The target is a putative pterin-4-alpha-carbinolamine dehydratase from Rhodospirillales.

Target sequence: MTPQAPTMQELAGKTCEPCRGGIPPMDRAMASSYLVQVPGWALKEDPDRIERDFKFPDFVQAQAFANQVGDLCEAEGHHAEIRFGWGHCSVAFWTHKIRGLHENDFVMAAKVNGLAEAPSVPASVGTSPPPYVQGA

Starting minibinder sequence: GNTYRDGDLEVEKDPERKVFTLRYRDEDGRYVDVPQEIPESDLLESSVIIAFLARENGEERILRYRIRRTGEDSVRIERVDQ

Predicted complex (target, then binder):
């Protein structure tokens, strides 16, 4: 079987489209084609959803990542369930209106993977430089 | 101890990080890392399905495995696209 889902780069470049419902969720074969494009994510059942756990050295870094994911979700209008604690942040996506998986869920997973690969927290728009790079 | 195998997929428990890591032995006998890590907590409530690309019989295929807990210290690994 040839993978036919968009690549991770293509997914990350998309915008989430509003889902009105009334369509079936992705079946497992289609979801698997998308999963291989978003490394690190796995499928959980009932409802079908995708999830990845991200590891960090401490609580503060896990919290910072959770906040970045939250900001991304707000910007895209498609929201994750986010859980974090000391050393970890778990992120899950599914589309509630169809009770399962939609391309939007994988668009978001690709974008979250992009956040995890960034070396630092992006500076806020219209504010001072990131604090971690400031000297005395 | 901390390693479970079903066919070509190997699942290893990392008790310090409280995750399972995975690797797959391809048709050439080489182990490749599977990019998913499964928190131990994910298996307390349900199974987890992973999907990854691997070469099988000269073809690149999407392989799917279900991993579930079957006891206090055991897991079951089932290929689901056979």
């Amino acid at each position: 079987m040839t993978p036919q889902a968009p690549t991770m780069q293509e997914l990350a470049g998309k915008t989430c489209e509003p889902c009105r419902g009334g369509i079936p969720p992705m079946d497992r074969a289609m979801a698997s084609s998308y999963l291989v494009q978003v490394p690190g994510w796995a499928l959980k059942e009932d409802p079908d959803r995708i999830e990845r756990d991200f590891k960090f050295p401490d609580f503060v870094q896990a919290q910072a990542f959770a906040n970045q994911v939250g900001d991304l979700c707000e910007a895209e209008g498609h929201h994750a369930e986010i859980r974090f604690g000391w050393g970890h942040c778990s992120v899950a996506f599914w589309t509630h209106k169809i009770r399962g998986l939609h391309e939007n869920d994988f668009v978001m997973a690709a974008k979250v993977n992009g956040l995890a690969e960034a070396p630092s927290v992006p500076a806020s728009v219209g504010t001072s430089p990131p604090p971690y790079v400031q000297g005395a | 101890g901390n390693t479970y195998r079903d066919g070509d997929l190997e699942v290893e428990k990392d008790p310090e990080r409280k995750v399972f890591t995975l690797r797959y032995r391809d048709e050439d006998g080489r182990y490749v890392d599977v990019p998913q890590e499964i928190p131990e907590s994910d298996l307390l409530e349900s199974s987890v399905i992973i999907a990854f690309l691997a070469r099988e019989n000269g073809e690149e295929r999407i392989l799917r495995y279900r991993i579930r807990r079957t006891g206090e210290d055991s897991v079951r690994i089932e290929r689901v696209d056979q």

All structures and outcomes described here were computed, and none was measured in an experiment.

The first variant was D28N/Q36V. Binder Asp28 had no steady target contact, while Gln36 rested against target Gly40 and hydrogen-bonded to the backbone of Trp41. With this pair, the binder was predicted to bind better, and both substitutions were kept. Asn28 remained uninvolved and Val36 still met Gly40, but binder Pro35 gained a backbone hydrogen bond with that glycine. Valine may have favored an extended backbone suited to this pairing, although neither substitution was tested alone.

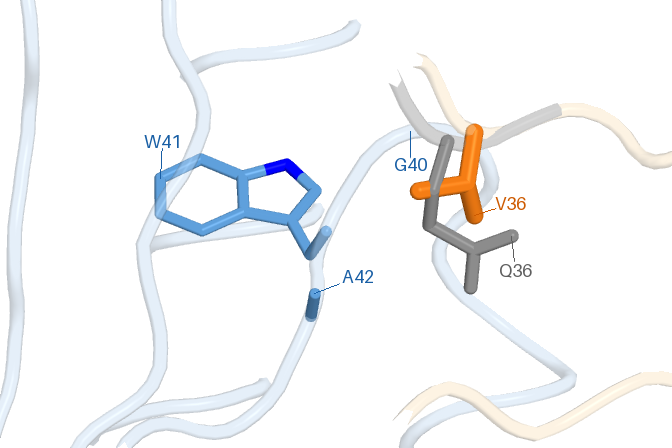
Q36V near target Gly40, Trp41 and Ala42, with the old side chain gray, the new one orange and target residues blue. These views use one predicted model apiece and draw its polar contacts as dashes; some don't hold up in repeat predictions, and the text doesn't count them.

D42S changed a helix aspartate that formed a salt bridge with target Lys44 but also lay near the like charge of Glu51. Versus the best design so far, this variant was predicted to be an equally good binder and was not adopted. Ser42 made a backbone hydrogen bond to Lys44. Losing an attraction and a repulsion together may have balanced out.

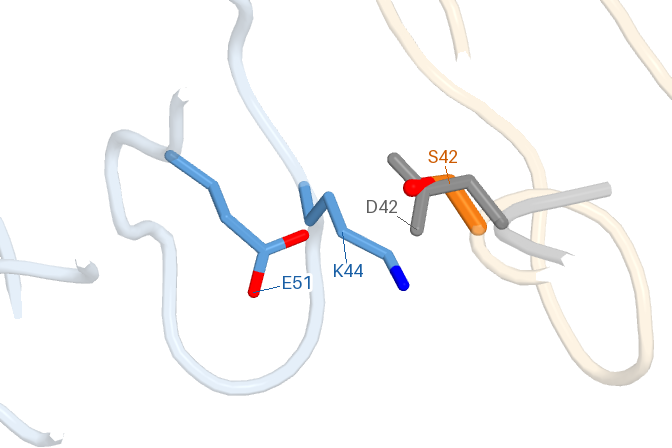
D42S with target Lys44 and Glu51.

F52L replaced a strand phenylalanine that only grazed target Val36. Predicted binding deteriorated, and Phe52 stayed. The binder shifted, leaving Leu52 just within reach of target Glu81, while binder Val48 and Leu53 lost their packing with target Lys44 and Val36, respectively. The ring may have helped position the strand.

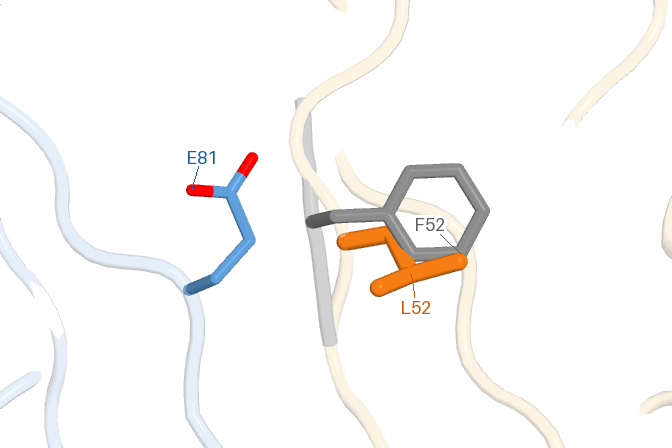
F52L near target Glu81, with the old binder laid onto the new pose.

I62V shortened a strand residue that lay against Ser32, Ser33 and Val36 on a target helix. The binder ended up binding worse in the prediction, so Ile62 was retained. Valine reached Ser32 and Val36 but not Ser33, suggesting that isoleucine's extra carbon helped cover the helix surface.

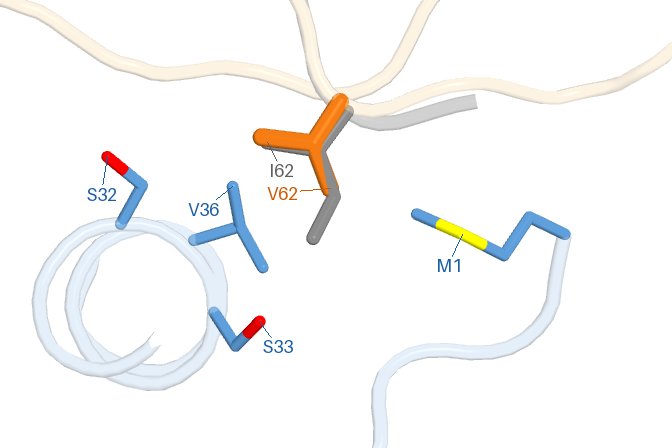
I62V with target Met1, Ser32, Ser33 and Val36.

R17T altered a loop arginine in marginal contact with target Lys55. The variant was expected to match the best design so far and was set aside. Thr17 had no steady target contact, so removing this peripheral positive charge apparently mattered little.

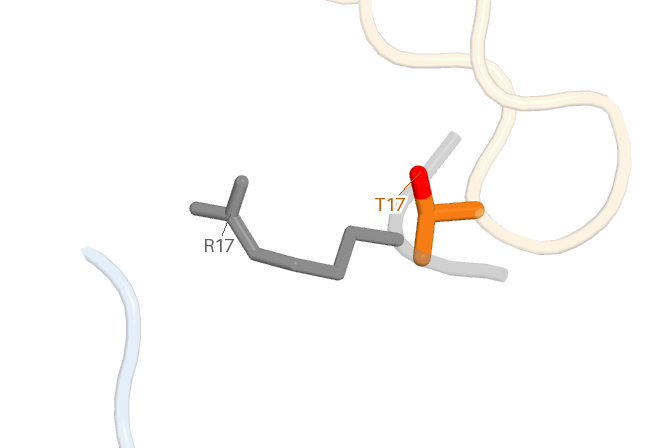
R17T, with no target residue close enough to be drawn.

P35L/D42N/R66K changed three interface residues. Binder Pro35 contacted target Pro39 and paired with the Gly40 backbone, Asp42 bridged to target Lys44, and Arg66 bridged to target Glu45 while lying near Arg28. Modelled binding deteriorated sharply, and the set was discarded. Asn42 made a backbone hydrogen bond to Lys44 and Lys66 kept the salt bridge, but Leu35 lost contact and binder Ser47 no longer bonded to target Glu45. Losing the rigid proline was a plausible cause, though it was not isolated.

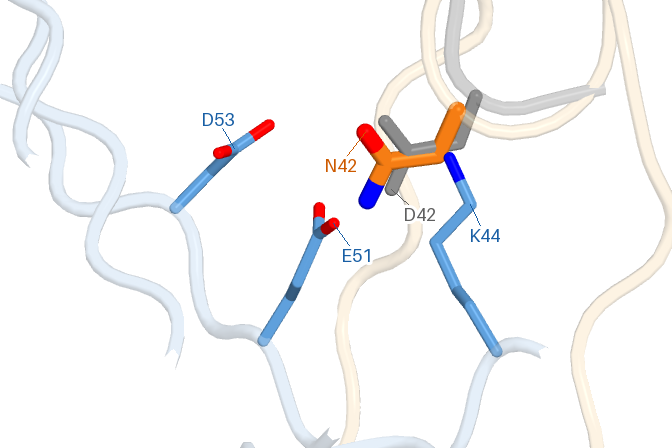
D42N with target Lys44, Glu51 and Asp53.

In I49Y/I62N/R64T, binder Ile49 had paired backbones with target Leu43 and nestled against Arg28, Leu43 and Glu45. Ile62 had covered the target helix, and Arg64 had touched its Ser32. The binder was predicted to bind far worse, and none of these substitutions was kept. It could not be placed reliably on the target. A bulky ring at 49 or a polar group at 62 might have disrupted the packing, but their effects could not be separated.

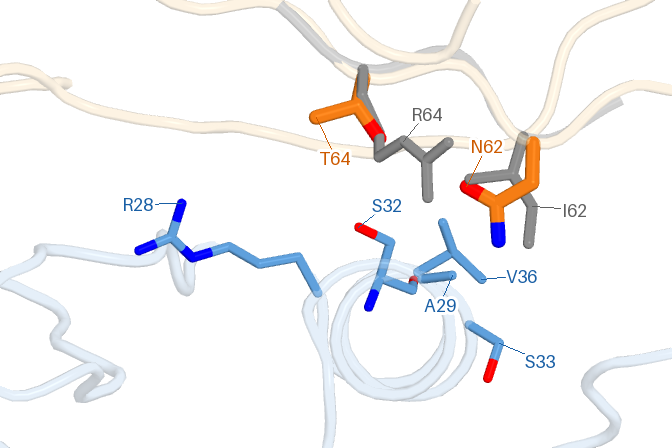
I62N/R64T near target Arg28, Ala29, Ser32, Ser33 and Val36, with the variant laid onto the earlier design's pose.

R17E/D42S/V75L revisited the arginine near target Lys55 and the aspartate between target Lys44 and Glu51, and also changed a valine with no steady target contact. This variant was predicted to be the stronger binder and became the best design so far. Glu17 and Ser42 only brushed those same neighbors, Leu75 made no contact, and binder Val48 lost its packing with Lys44. These contacts did not explain the gain. A negative charge near Lys55 may have helped, given that D42S alone had been neutral.

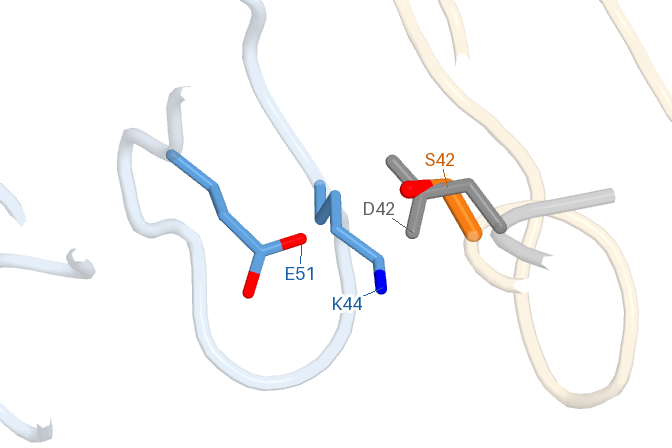
D42S in the triple variant, with target Lys44 and Glu51.

S47P replaced a loop serine that hydrogen-bonded to target Glu45. Predicted binding improved, and the proline was carried forward. Pro47 itself only skimmed target Leu43 and Lys44, but binder Ser42 and Ser46 gained hydrogen bonds to Lys44. Proline restricts the backbone and probably held the loop in a shape suited to these bonds, outweighing a new proximity between binder Glu45 and target Glu51.

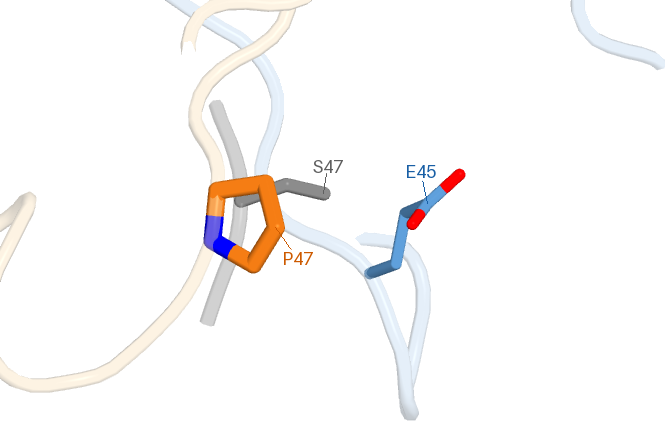
S47P beside target Glu45.

V36L/I49V/I62V resized three hydrophobic residues. Binder Val36 sat against target Gly40, Ile49 against target Leu43 and Glu45, and Ile62 against target Pro3 and the helix. The binder ended up with far worse predicted binding, and the set was dropped. No trustworthy bound arrangement emerged. I62V had already been unfavorable alone, and the other changes may have loosened the fit further.

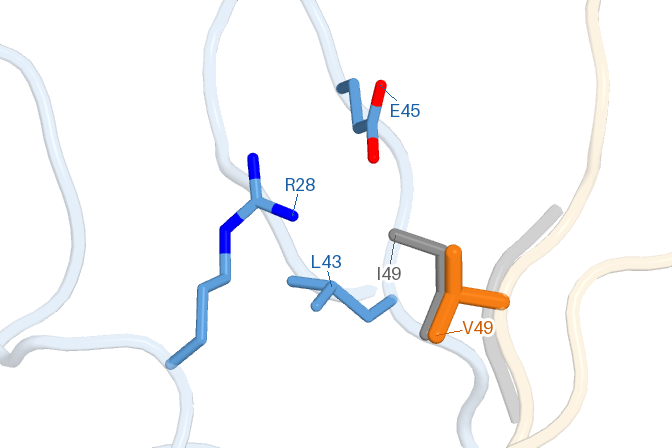
I49V with target Arg28, Leu43 and Glu45.

R64E reversed the charge of a strand arginine that touched target Ser32 and hydrogen-bonded to the backbone of Arg28. Versus the best design so far, this was predicted to be the stronger binder, and it was adopted. Glu64 lay against both residues, forming a salt bridge with Arg28 and a hydrogen bond to Ser32, although binder Leu53 and Ile62 lost contact with target Pro3. Removing a positive charge beside Arg28 probably helped, and the new bonds may have contributed.

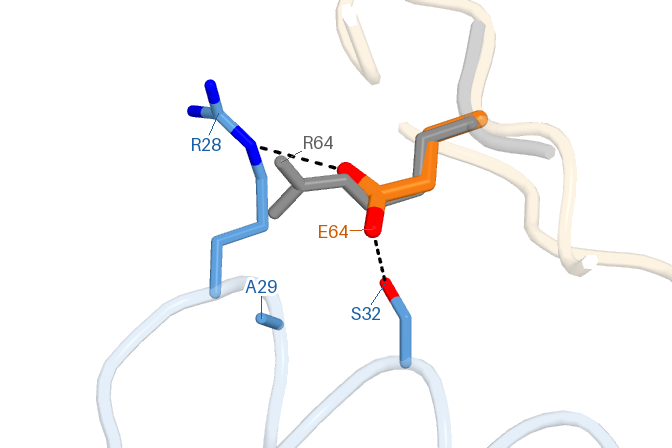
R64E with target Arg28, Ala29 and Ser32.

D6N/L44R changed a strand aspartate and a helix leucine, neither in steady contact with the target. Computed binding remained about the same, and the pair was not kept. The new residues also made no contact, which probably explained their lack of effect.

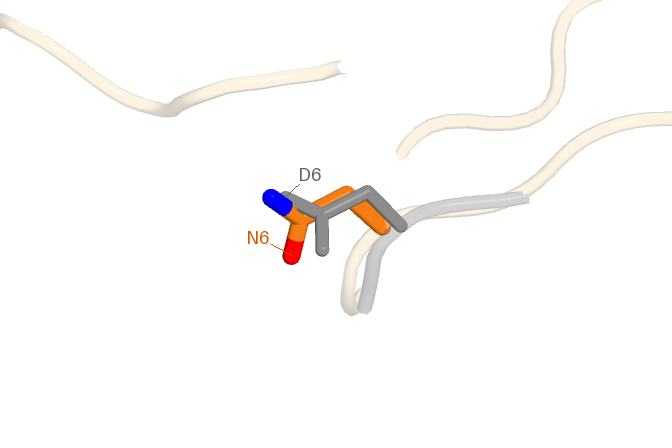
D6N, with no target residue near enough to show.

E64S/T70L/R76E removed the glutamate bonded to target Arg28 and Ser32, along with two residues that had no target partners. The binder was predicted to bind about as well as before, so Glu64 stayed. Ser64 only grazed Ser32, and Leu70 and Glu76 made no contact. Unless those two compensated, the salt bridge was dispensable, and the earlier gain may have come mainly from removing arginine.

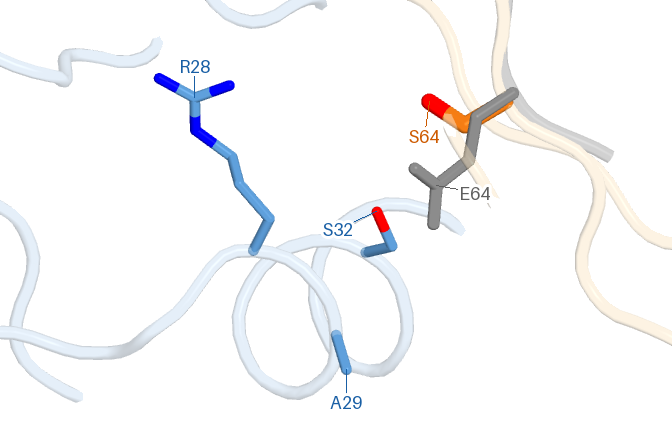
E64S with target Arg28, Ala29 and Ser32.

E12R reversed the charge of a strand residue with no lasting target contact. The variant was expected to be an equally good binder and was not retained. Arg12 likewise found no partner and was presumably too distant for its charge to matter.

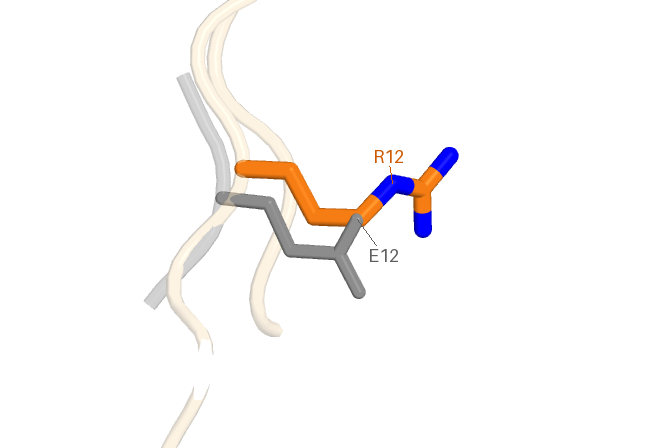
E12R, with no target residue within drawing distance.

S46Y enlarged a loop serine that hydrogen-bonded to target Lys44 through both backbone and side chain. Predicted binding deteriorated, and Ser46 remained. Tyrosine leaned against Lys44 without those bonds. Binder Ser42 also lost a hydrogen bond to that lysine, and binder Glu45 lost a salt bridge with target Arg83. The ring was probably too bulky for this polar network.

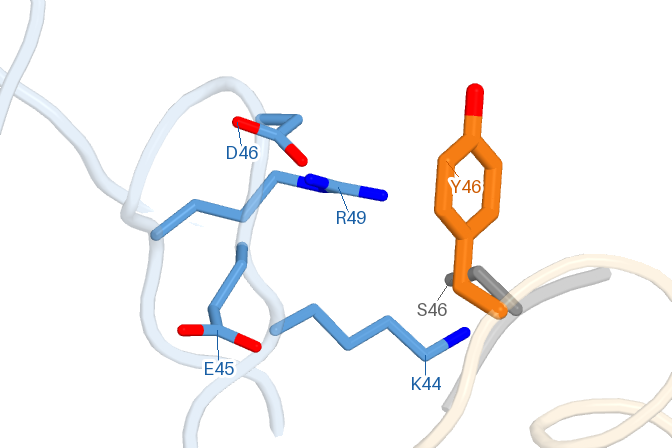
S46Y with target Lys44, Glu45, Asp46 and Arg49.

L53R replaced a strand leucine resting against target Val36. In the prediction, the binder ended up binding about as well as before, and Leu53 was kept. Arg53 preserved the contact, probably through the hydrocarbon portion of its side chain, and binder Ser42 gained a hydrogen bond to target Glu51 without evident benefit.

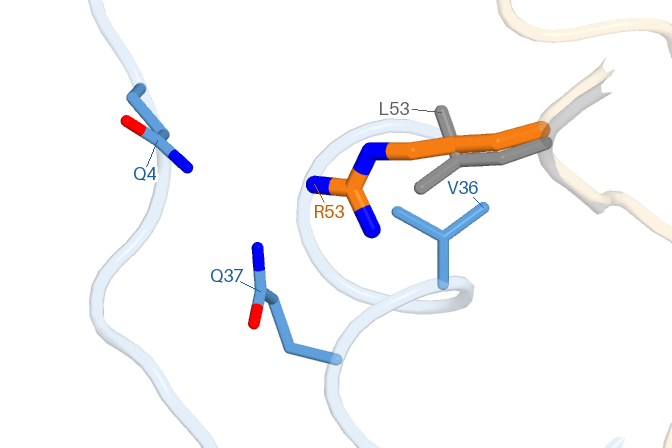
L53R with target Gln4, Val36 and Gln37.

E60Q neutralized a strand glutamate that had no steady target contact. This variant was predicted to equal the best design so far and was left aside. Gln60 made no contact either, suggesting that the position contributed little.

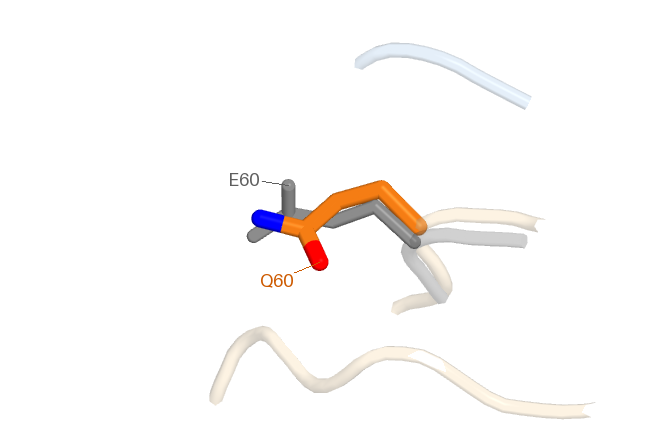
E60Q, with no target residue close enough to appear.

The best design overall carried R17E, D28N, Q36V, D42S, S47P, R64E and V75L. It had a confidently modelled interface and was predicted to bind far better than the starting design.

Final sequence: GNTYRDGDLEVEKDPEEKVFTLRYRDENGRYVDVPVEIPESSLLESPVIIAFLARENGEERILEYRIRRTGEDSLRIERVDQ

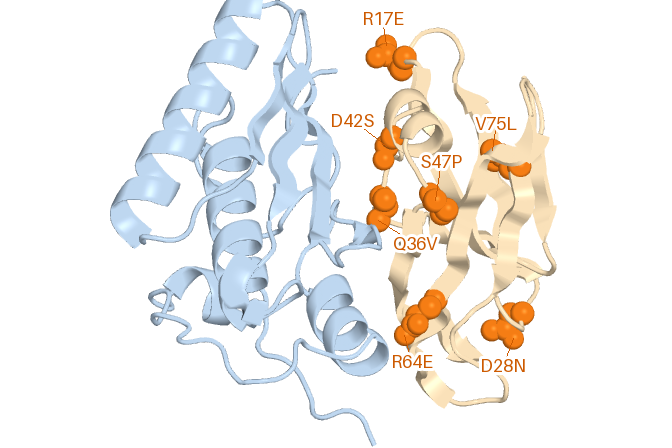
The final complex, with the target pale blue, the binder pale orange and side chains that differ from the start shown as orange spheres.

The predictions favored a binder that paired backbones with the target and covered its helix with closely fitting side chains. Binder Pro35 and Ile49 made the backbone bonds to target Gly40 and Leu43, with binder Val36 also resting on Gly40. Ala51, Leu53 and Ile62 covered the target helix from Ser32 to Val36. Position 62 preferred isoleucine to valine, whereas 53 accepted a long charged side chain.

Around target Lys44, the predictions favored small hydrogen-bonding residues at binder positions 42 and 46, with proline at 47. Beside target Arg28, position 64 did better with glutamate than arginine, and serine appeared tolerable. In the final model, binder Glu17 and Glu37 formed salt bridges with target Lys55, binder Glu45 with target Arg83, and binder Arg66 with target Glu45, though none of these was shown to be essential. The predictions argued against a bulky ring at 46, against shrinking Phe52 or Ile62 and, less certainly because they were changed only in combinations, against replacing Pro35 or Ile49.